Designing a nanobody against an actinomycete cupin

A tryptophan in a loop, with an aspartate beside it and a proline nearby, is the landmark of this site on our target, a cupin from Actinomycetes. No binding has been measured: every structure and outcome here comes from computational prediction.

Target sequence: MKYVQSGGTTAAGPSDWFTGAVYIDGVQSPGEDSTLSCAHVRFTPGARTFWHTHPQGQTLYVTDGIGWVGTRTSTTQEIRPGDVVFIEPGEEHWHGATPERFMSHVALNEADDEGRVVTWLDPVTDDEYSA

Starting nanobody: QVQLVESGGGLVQTGDSLRLSCAASGRTGAIQVLGWFRQAPGKERELVAAILANGTTTYYADFAKGRFTISRDNAKNMLYLRMSSLKPEDTAVYYCAANSFFLIDGGGFEADYWGQGTQVTVSS

Backbone model:
Amino acid sequence: MKYVQSGGTTAAGPSDWFTGAVYIDGVQSPGEDSTLSCAHVRFTPGARTFWHTHPQGQTLYVTDGIGWVGTRTSTTQEIRPGDVVFIEPGEEHWHGATPERFMSHVALNEADDEGRVVTWLDPVTDDEYSA
Amino acid sequence: QVQLVESGGGLVQTGDSLRLSCAASGRTGAIQVLGWFRQAPGKERELVAAILANGTTTYYADFAKGRFTISRDNAKNMLYLRMSSLKPEDTAVYYCAANSFFLIDGGGFEADYWGQGTQVTVSS
Repeated sequence: MKYVQSGGTTAAGPSDWFTGAVYIDGVQSPGEDSTLSCAHVRFTPGARTFWHTHPQGQTLYVTDGIGWVGTRTSTTQEIRPGDVVFIEPGEEHWHGATPERFMSHVALNEADDEGRVVTWLDPVTDDEYSA
Repeated sequence: QVQLVESGGGLVQTGDSLRLSCAASGRTGAIQVLGWFRQAPGKERELVAAILANGTTTYYADFAKGRFTISRDNAKNMLYLRMSSLKPEDTAVYYCAANSFFLIDGGGFEADYWGQGTQVTVSS
């Protein structure tokens, strides 16, 4: 059993992978004993990820606020606290807050055999964000 | 499952330049952030500089800004720290470090992997 007390350091999401201000608390890193990757991610109004993929998929569990999620083949989907989003392996997607509200979620991913959890693509444009 | 090996430390004079290298091997696909830390005698380990593994975003401690440059070569799995205008207070063991999560704010992160360290000694 390993116990990690709350109140650890919050990271700012880098501008290479996020539009707007995003803040990230690591929950679990993949390693020798588990492939699980887990973070608690907080988006300010209008902030969102770039387009990206996960080789083993992604699960989002929304904890607060109102957010949006989009794929290349769907219109923007609203997400609210308690909602769960399942992203398929290799599926290009993005997620973030609405223009008016904060949004936070837990993100769960699995590392592949090479330790990869994510591949980052291009920014989500304002038009794509509002579509 | 990631191994980090530093090299390039040594004894230099005030005002000299020195380049540190760190070779990464193993499950390097898990690395999201690479960085250099240092620990002087009797002090706590502190961040020197960090860089995103898949980007160009860099972070520097205040004492490193303008004097140190972090860089990387993904094809060779190498991390570098070029130190210029070295001062006696830069004397420390320098550690290469890696994290499988995003950079923690303000030039710090909790590293998952550490090298053994390389000594840098700056004489007056």

Residues are numbered sequentially along each chain, not by an antibody scheme. At the start, the binder's CDR1 hydrogen-bonds to the backbone of the target's Asp112–Gly115 loop. CDR2 meets target Pro14, Asp16 and that tryptophan, Trp17, while CDR3 reaches the strands carrying target Ile24, Gly26 and Ala39. Every replacement is made in the binder, on the best design so far.

Step 1. F101L replaces a CDR3 phenylalanine that rests against target Gly26, Ser37, Cys38 and Ala39. With F101L, the binder is predicted to bind about as tightly as before. Leucine keeps only the Gly26 contact, while the backbone of binder Thr57 gains a hydrogen bond to target Asp16. The ring's other contacts may be worth little, or the new bond may offset them. The starting design stays.

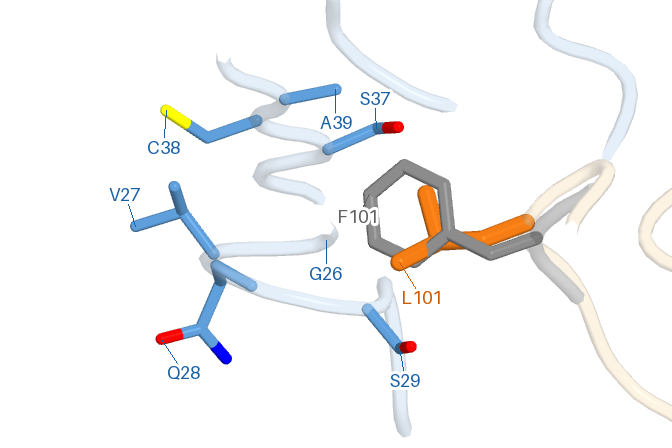
F101L beside target Gly26, Ser37, Cys38 and Ala39, with the old side chain gray, the new one orange and the target's residues blue. In every panel, a dashed line is a polar contact in that particular model; the text goes by what most predictions agree on, which may be fewer bonds.

Step 2. F102D changes the next CDR3 residue, whose ring lies against target Pro14, Trp17 and Ile24. The predicted consequence for complex formation is a loss. The variant cannot be placed reliably on the target, and we keep Phe102. A short, charged side chain probably covers this nonpolar patch poorly and is costly to remove from water.

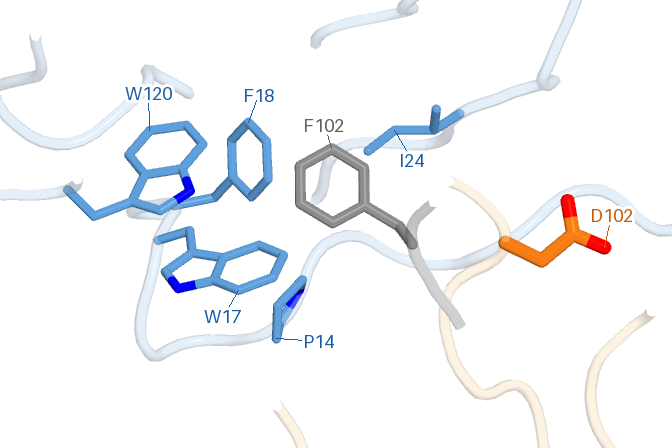
F102D among target Pro14, Trp17, Phe18, Ile24 and Trp120.

Step 3. L34M/I104L alters Leu34 in CDR1, which has no stable contact with the target, and Ile104 in CDR3, which grazes target Ala11. The change seems to hurt predicted binding. No convincing complex emerges, and both replacements are dropped. Such sparse contacts do not explain the result, and we cannot tell which replacement is responsible.

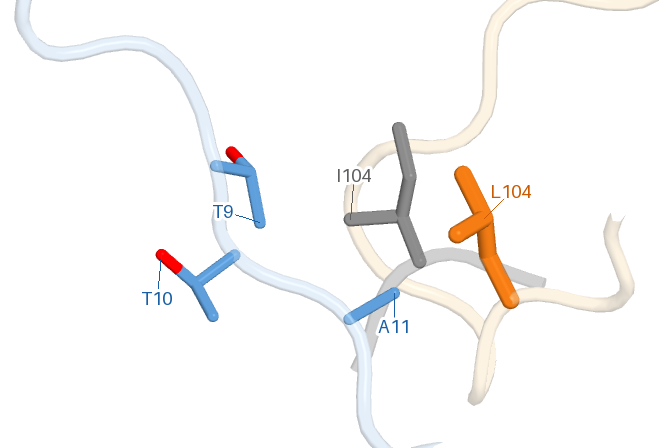
I104L near target Thr9, Thr10 and Ala11.

Step 4. N54M replaces a CDR2 asparagine that only brushes target Trp17. As far as predicted binding goes, N54M is beneficial, and we carry it forward. The backbone of Met54 hydrogen-bonds to Trp17, and binder Thr56 and Thr57 each add a hydrogen bond to target Asp16. Binder Leu103 picks up target Thr9, while Phe101 loses target Ala39. Since the new bonds come from backbone and neighbours, methionine may act by seating the whole loop better.

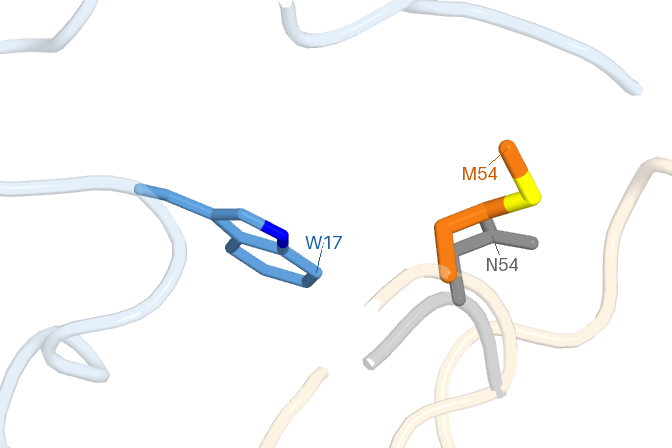
N54M next to target Trp17.

Step 5. L52F changes the CDR2 leucine nestled against target Pro14, Asp16 and Trp17. With L52F in place, the binder is predicted to fall far short of the best design so far. The model finds no dependable binding arrangement, so Leu52 stays. Both side chains are hydrophobic, which suggests a problem of shape: the larger, rigid ring may not fit.

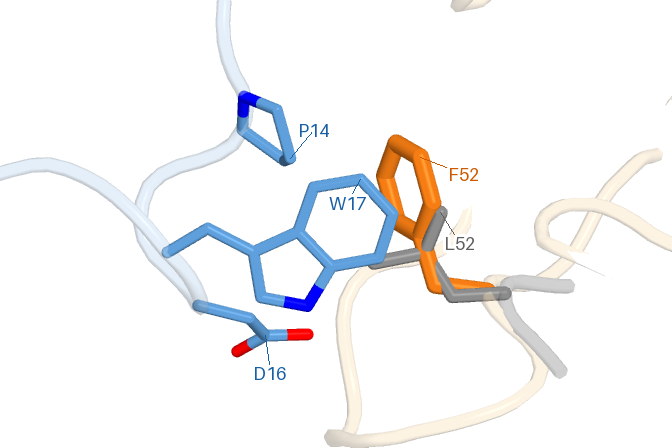
L52F beside target Pro14, Asp16 and Trp17.

Step 6. S100T/F101W changes two CDR3 residues. Ser100 by now only skims target Ser29 and Pro30, and Phe101 contacts target Ala11, Ile24 and Gly26. The pair makes predicted binding stronger, and both are kept. Thr100 has no lasting contact, and Trp101 lies on Ile24 and Gly26. Binder Met54 now reaches target Trp120, and Phe102 reaches Ala11. A broad indole may suit the flat surface over a glycine, but neither replacement is tested alone, so the credit belongs to the pair.

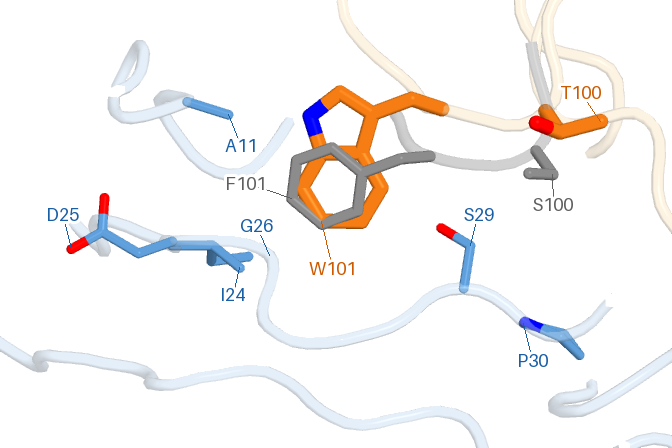
S100T/F101W with target Ala11, Ile24, Asp25, Gly26, Ser29 and Pro30.

Step 7. L52G/L103T replaces two leucines: Leu52, on target Pro14, Asp16 and Trp17, and CDR3's Leu103, on target Thr9 and Ala11. With these, the binder is predicted to bind far less tightly. It has no trustworthy placement, and both leucines stay. Glycine would leave a gap against Trp17, which, with step 5, suggests that position 52 needs a particular size. The shorter, polar Thr103 may also contribute.

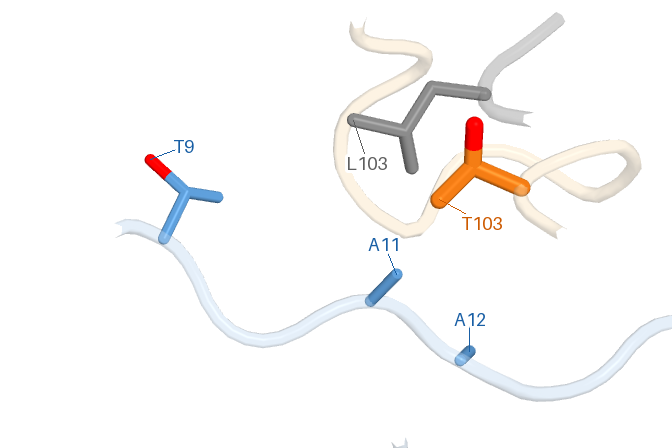
L103T near target Thr9, Ala11 and Ala12.

Step 8. A30L enlarges a CDR1 alanine that touches target Gly115 and shares a backbone hydrogen bond with target Glu114. For complex formation, the computed result is a gain, and Leu30 is retained. It packs against both Gly115 and target Pro30, and its backbone bond is now to Gly115. The longer side chain probably bridges the two target loops, burying nonpolar surface beyond alanine's reach.

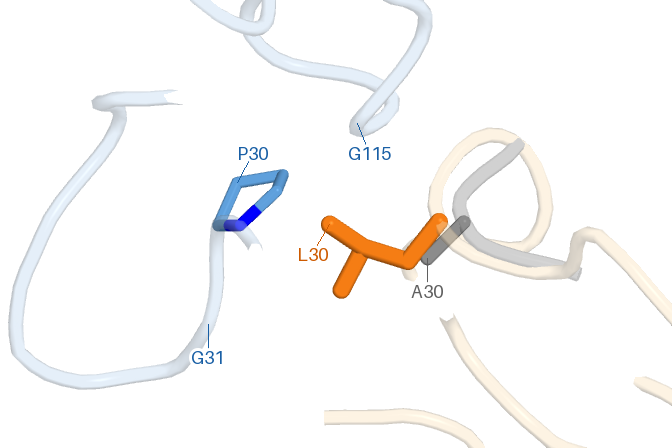
A30L with target Pro30, Gly31 and Gly115.

Step 9. G29A/L103Q changes CDR1's Gly29, bonded backbone to backbone with target Glu114, and Leu103, which rests on target Thr9 and Ala11. The change seems to do little to predicted binding. Ala29 trades the hydrogen bond for packing against target Gly115 and Arg116, and Gln103 keeps only Ala11. Either both are tolerated or their effects cancel; neither is carried forward.

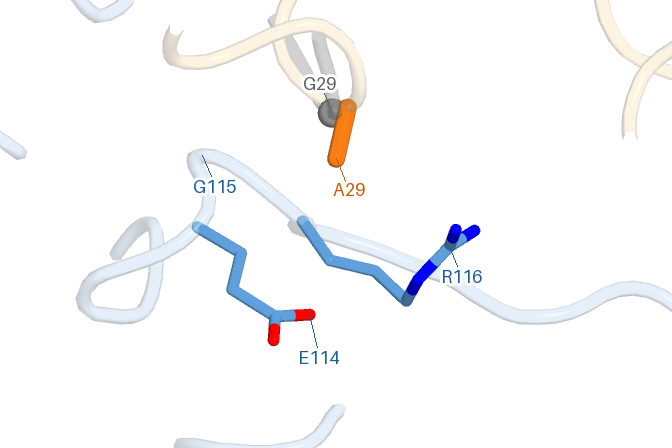
G29A beside target Glu114, Gly115 and Arg116.

Step 10. Q32M replaces a CDR1 glutamine in glancing contact with target Trp17. For predicted binding, Q32M is about neutral. Met32 packs against Trp17, and binder Met54 gains target Val118, so added contacts need not bring added benefit. The contacts do not reveal why, and Gln32 stays.

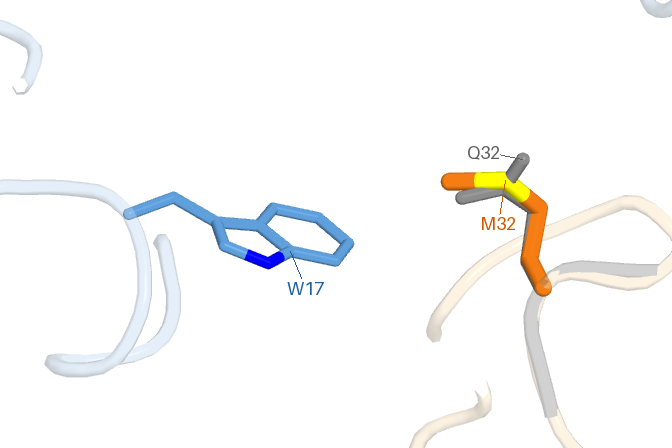
Q32M next to target Trp17.

Step 11. V33L lengthens a CDR1 valine that has no consistent contact with the target. With V33L in place, the binder is predicted to outbind the best design so far, and takes its place. Leu33 makes no steady contact either, but binder Met54 gains target Val118 and Trp101 loses a contact with target Asp25. The Val118 contact also appeared in step 10, so it is unlikely to be the whole explanation. Leucine may help indirectly by supporting the binder's loops.

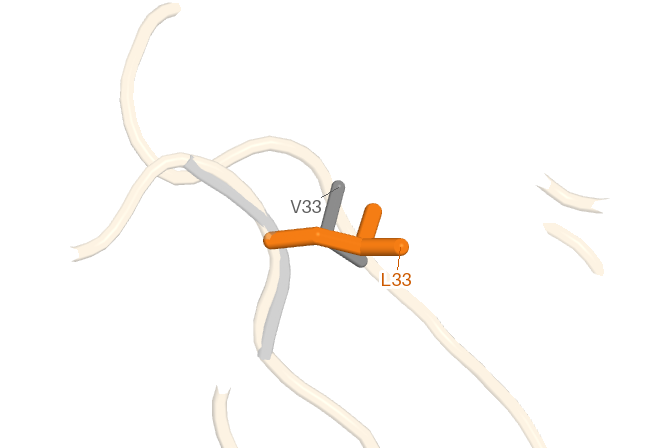
V33L, with no target residue close enough to draw.

Step 12. G55V adds a side chain to a CDR2 glycine that lightly touches target Asp16. G55V makes predicted binding much weaker. No credible complex is found, and Gly55 remains. Glycine permits backbone angles that other residues resist, and the loop may need them to present Met54, Thr56 and Thr57 to the target.

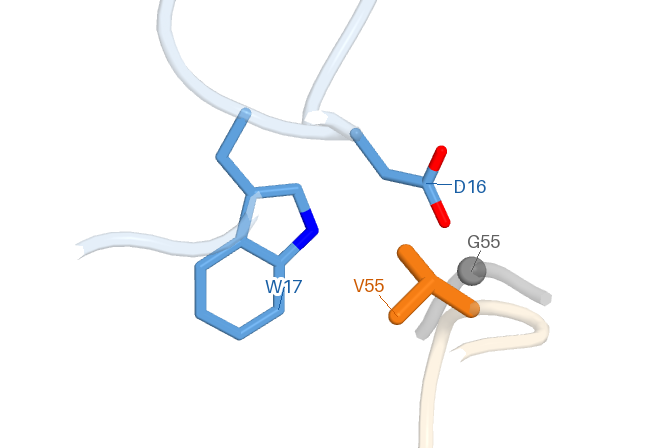
G55V beside target Asp16 and Trp17.

Step 13. G106N changes a CDR3 glycine with no persistent target contact. With G106N, the binder is expected to bind roughly as tightly as before. Asn106 also stays clear of the target, presumably facing solvent, and is not adopted.

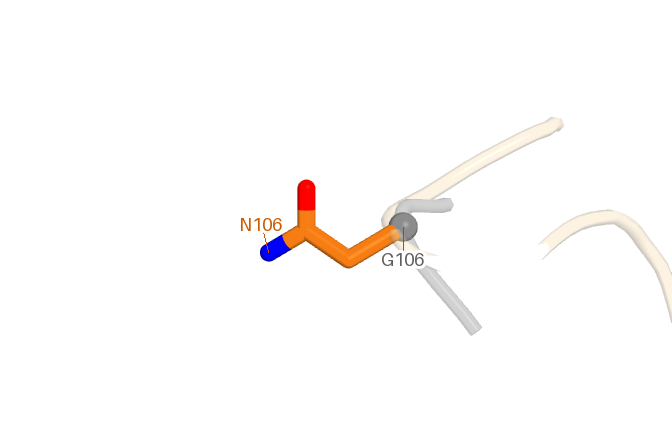
G106N, with no target residue near enough to show.

Step 14. G55P/T100V changes Gly55, at the edge of target Asp16, and Thr100, which just grazes target Ser29 and Pro30. The predicted effect on complex formation is a large loss. The binder cannot be positioned with confidence, and both are discarded. Proline restricts the backbone, so this agrees with step 12, although Val100 may share the blame.

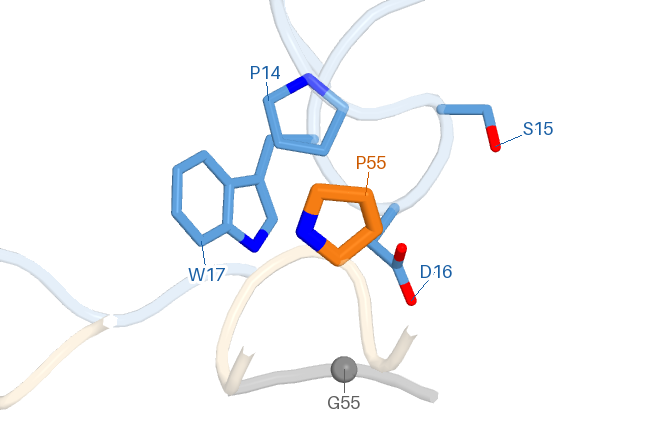
G55P near target Pro14, Ser15, Asp16 and Trp17, with the variant laid onto the earlier design's pose.

Step 15. G29V replaces the CDR1 glycine whose backbone bonds to target Glu114. The change seems to hurt predicted binding badly. No reliable placement results, so Gly29 stays. Alanine appeared tolerable in step 9, alongside L103Q, which suggests room for a methyl group but not for a branched side chain.

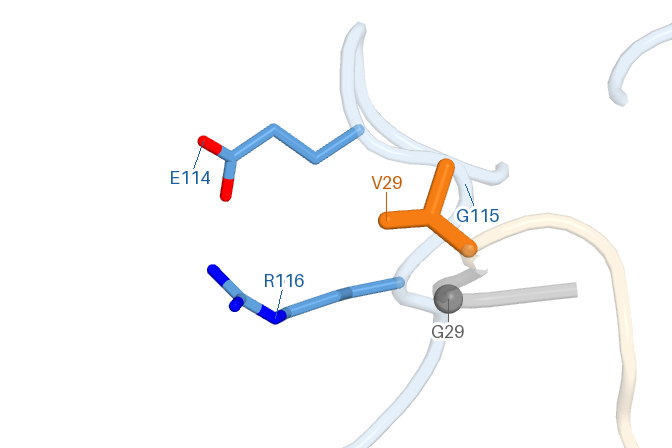
G29V beside target Glu114, Gly115 and Arg116.

The best design overall comes from step 11 and carries A30L/V33L/N54M/S100T/F101W. It is predicted to bind far better than the starting nanobody, with a confidently modelled interface.

Final nanobody: QVQLVESGGGLVQTGDSLRLSCAASGRTGLIQLLGWFRQAPGKERELVAAILAMGTTTYYADFAKGRFTISRDNAKNMLYLRMSSLKPEDTAVYYCAANTWFLIDGGGFEADYWGQGTQVTVSS

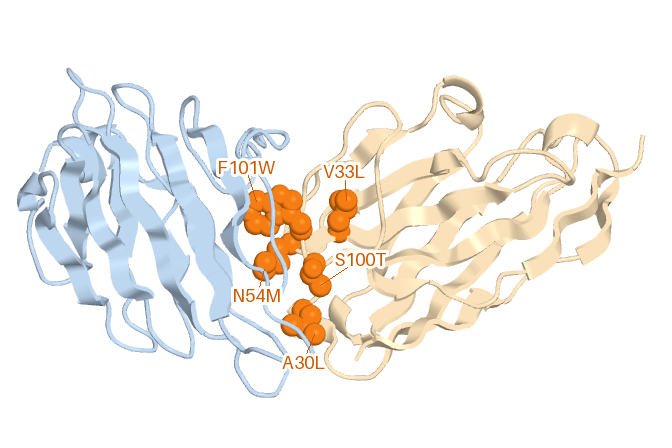
The whole final complex, with the target pale blue, the binder pale orange and the side chains that differ from the start as orange spheres.

What does this target want? The predictions favor hydrophobic cover around its Trp17: binder Leu52 and Phe102 against that ring and Pro14, and Met54 extending to target Val118 and Trp120. Target Asp16 takes hydrogen bonds from binder Thr56 and Thr57. In CDR3, they favor Trp101, paired with Thr100, over target Ile24 and Gly26, while Leu103 covers target Thr9 and Ala11. In CDR1, Arg27 and Gly29 bond to the backbone of target Asp112–Glu114, Leu30 spans target Pro30 and Gly115, and leucine is preferred to valine at 33.

The predictions argue against aspartate at binder position 102, a phenyl ring and probably glycine at 52, valine at 29, and giving up the glycine at 55.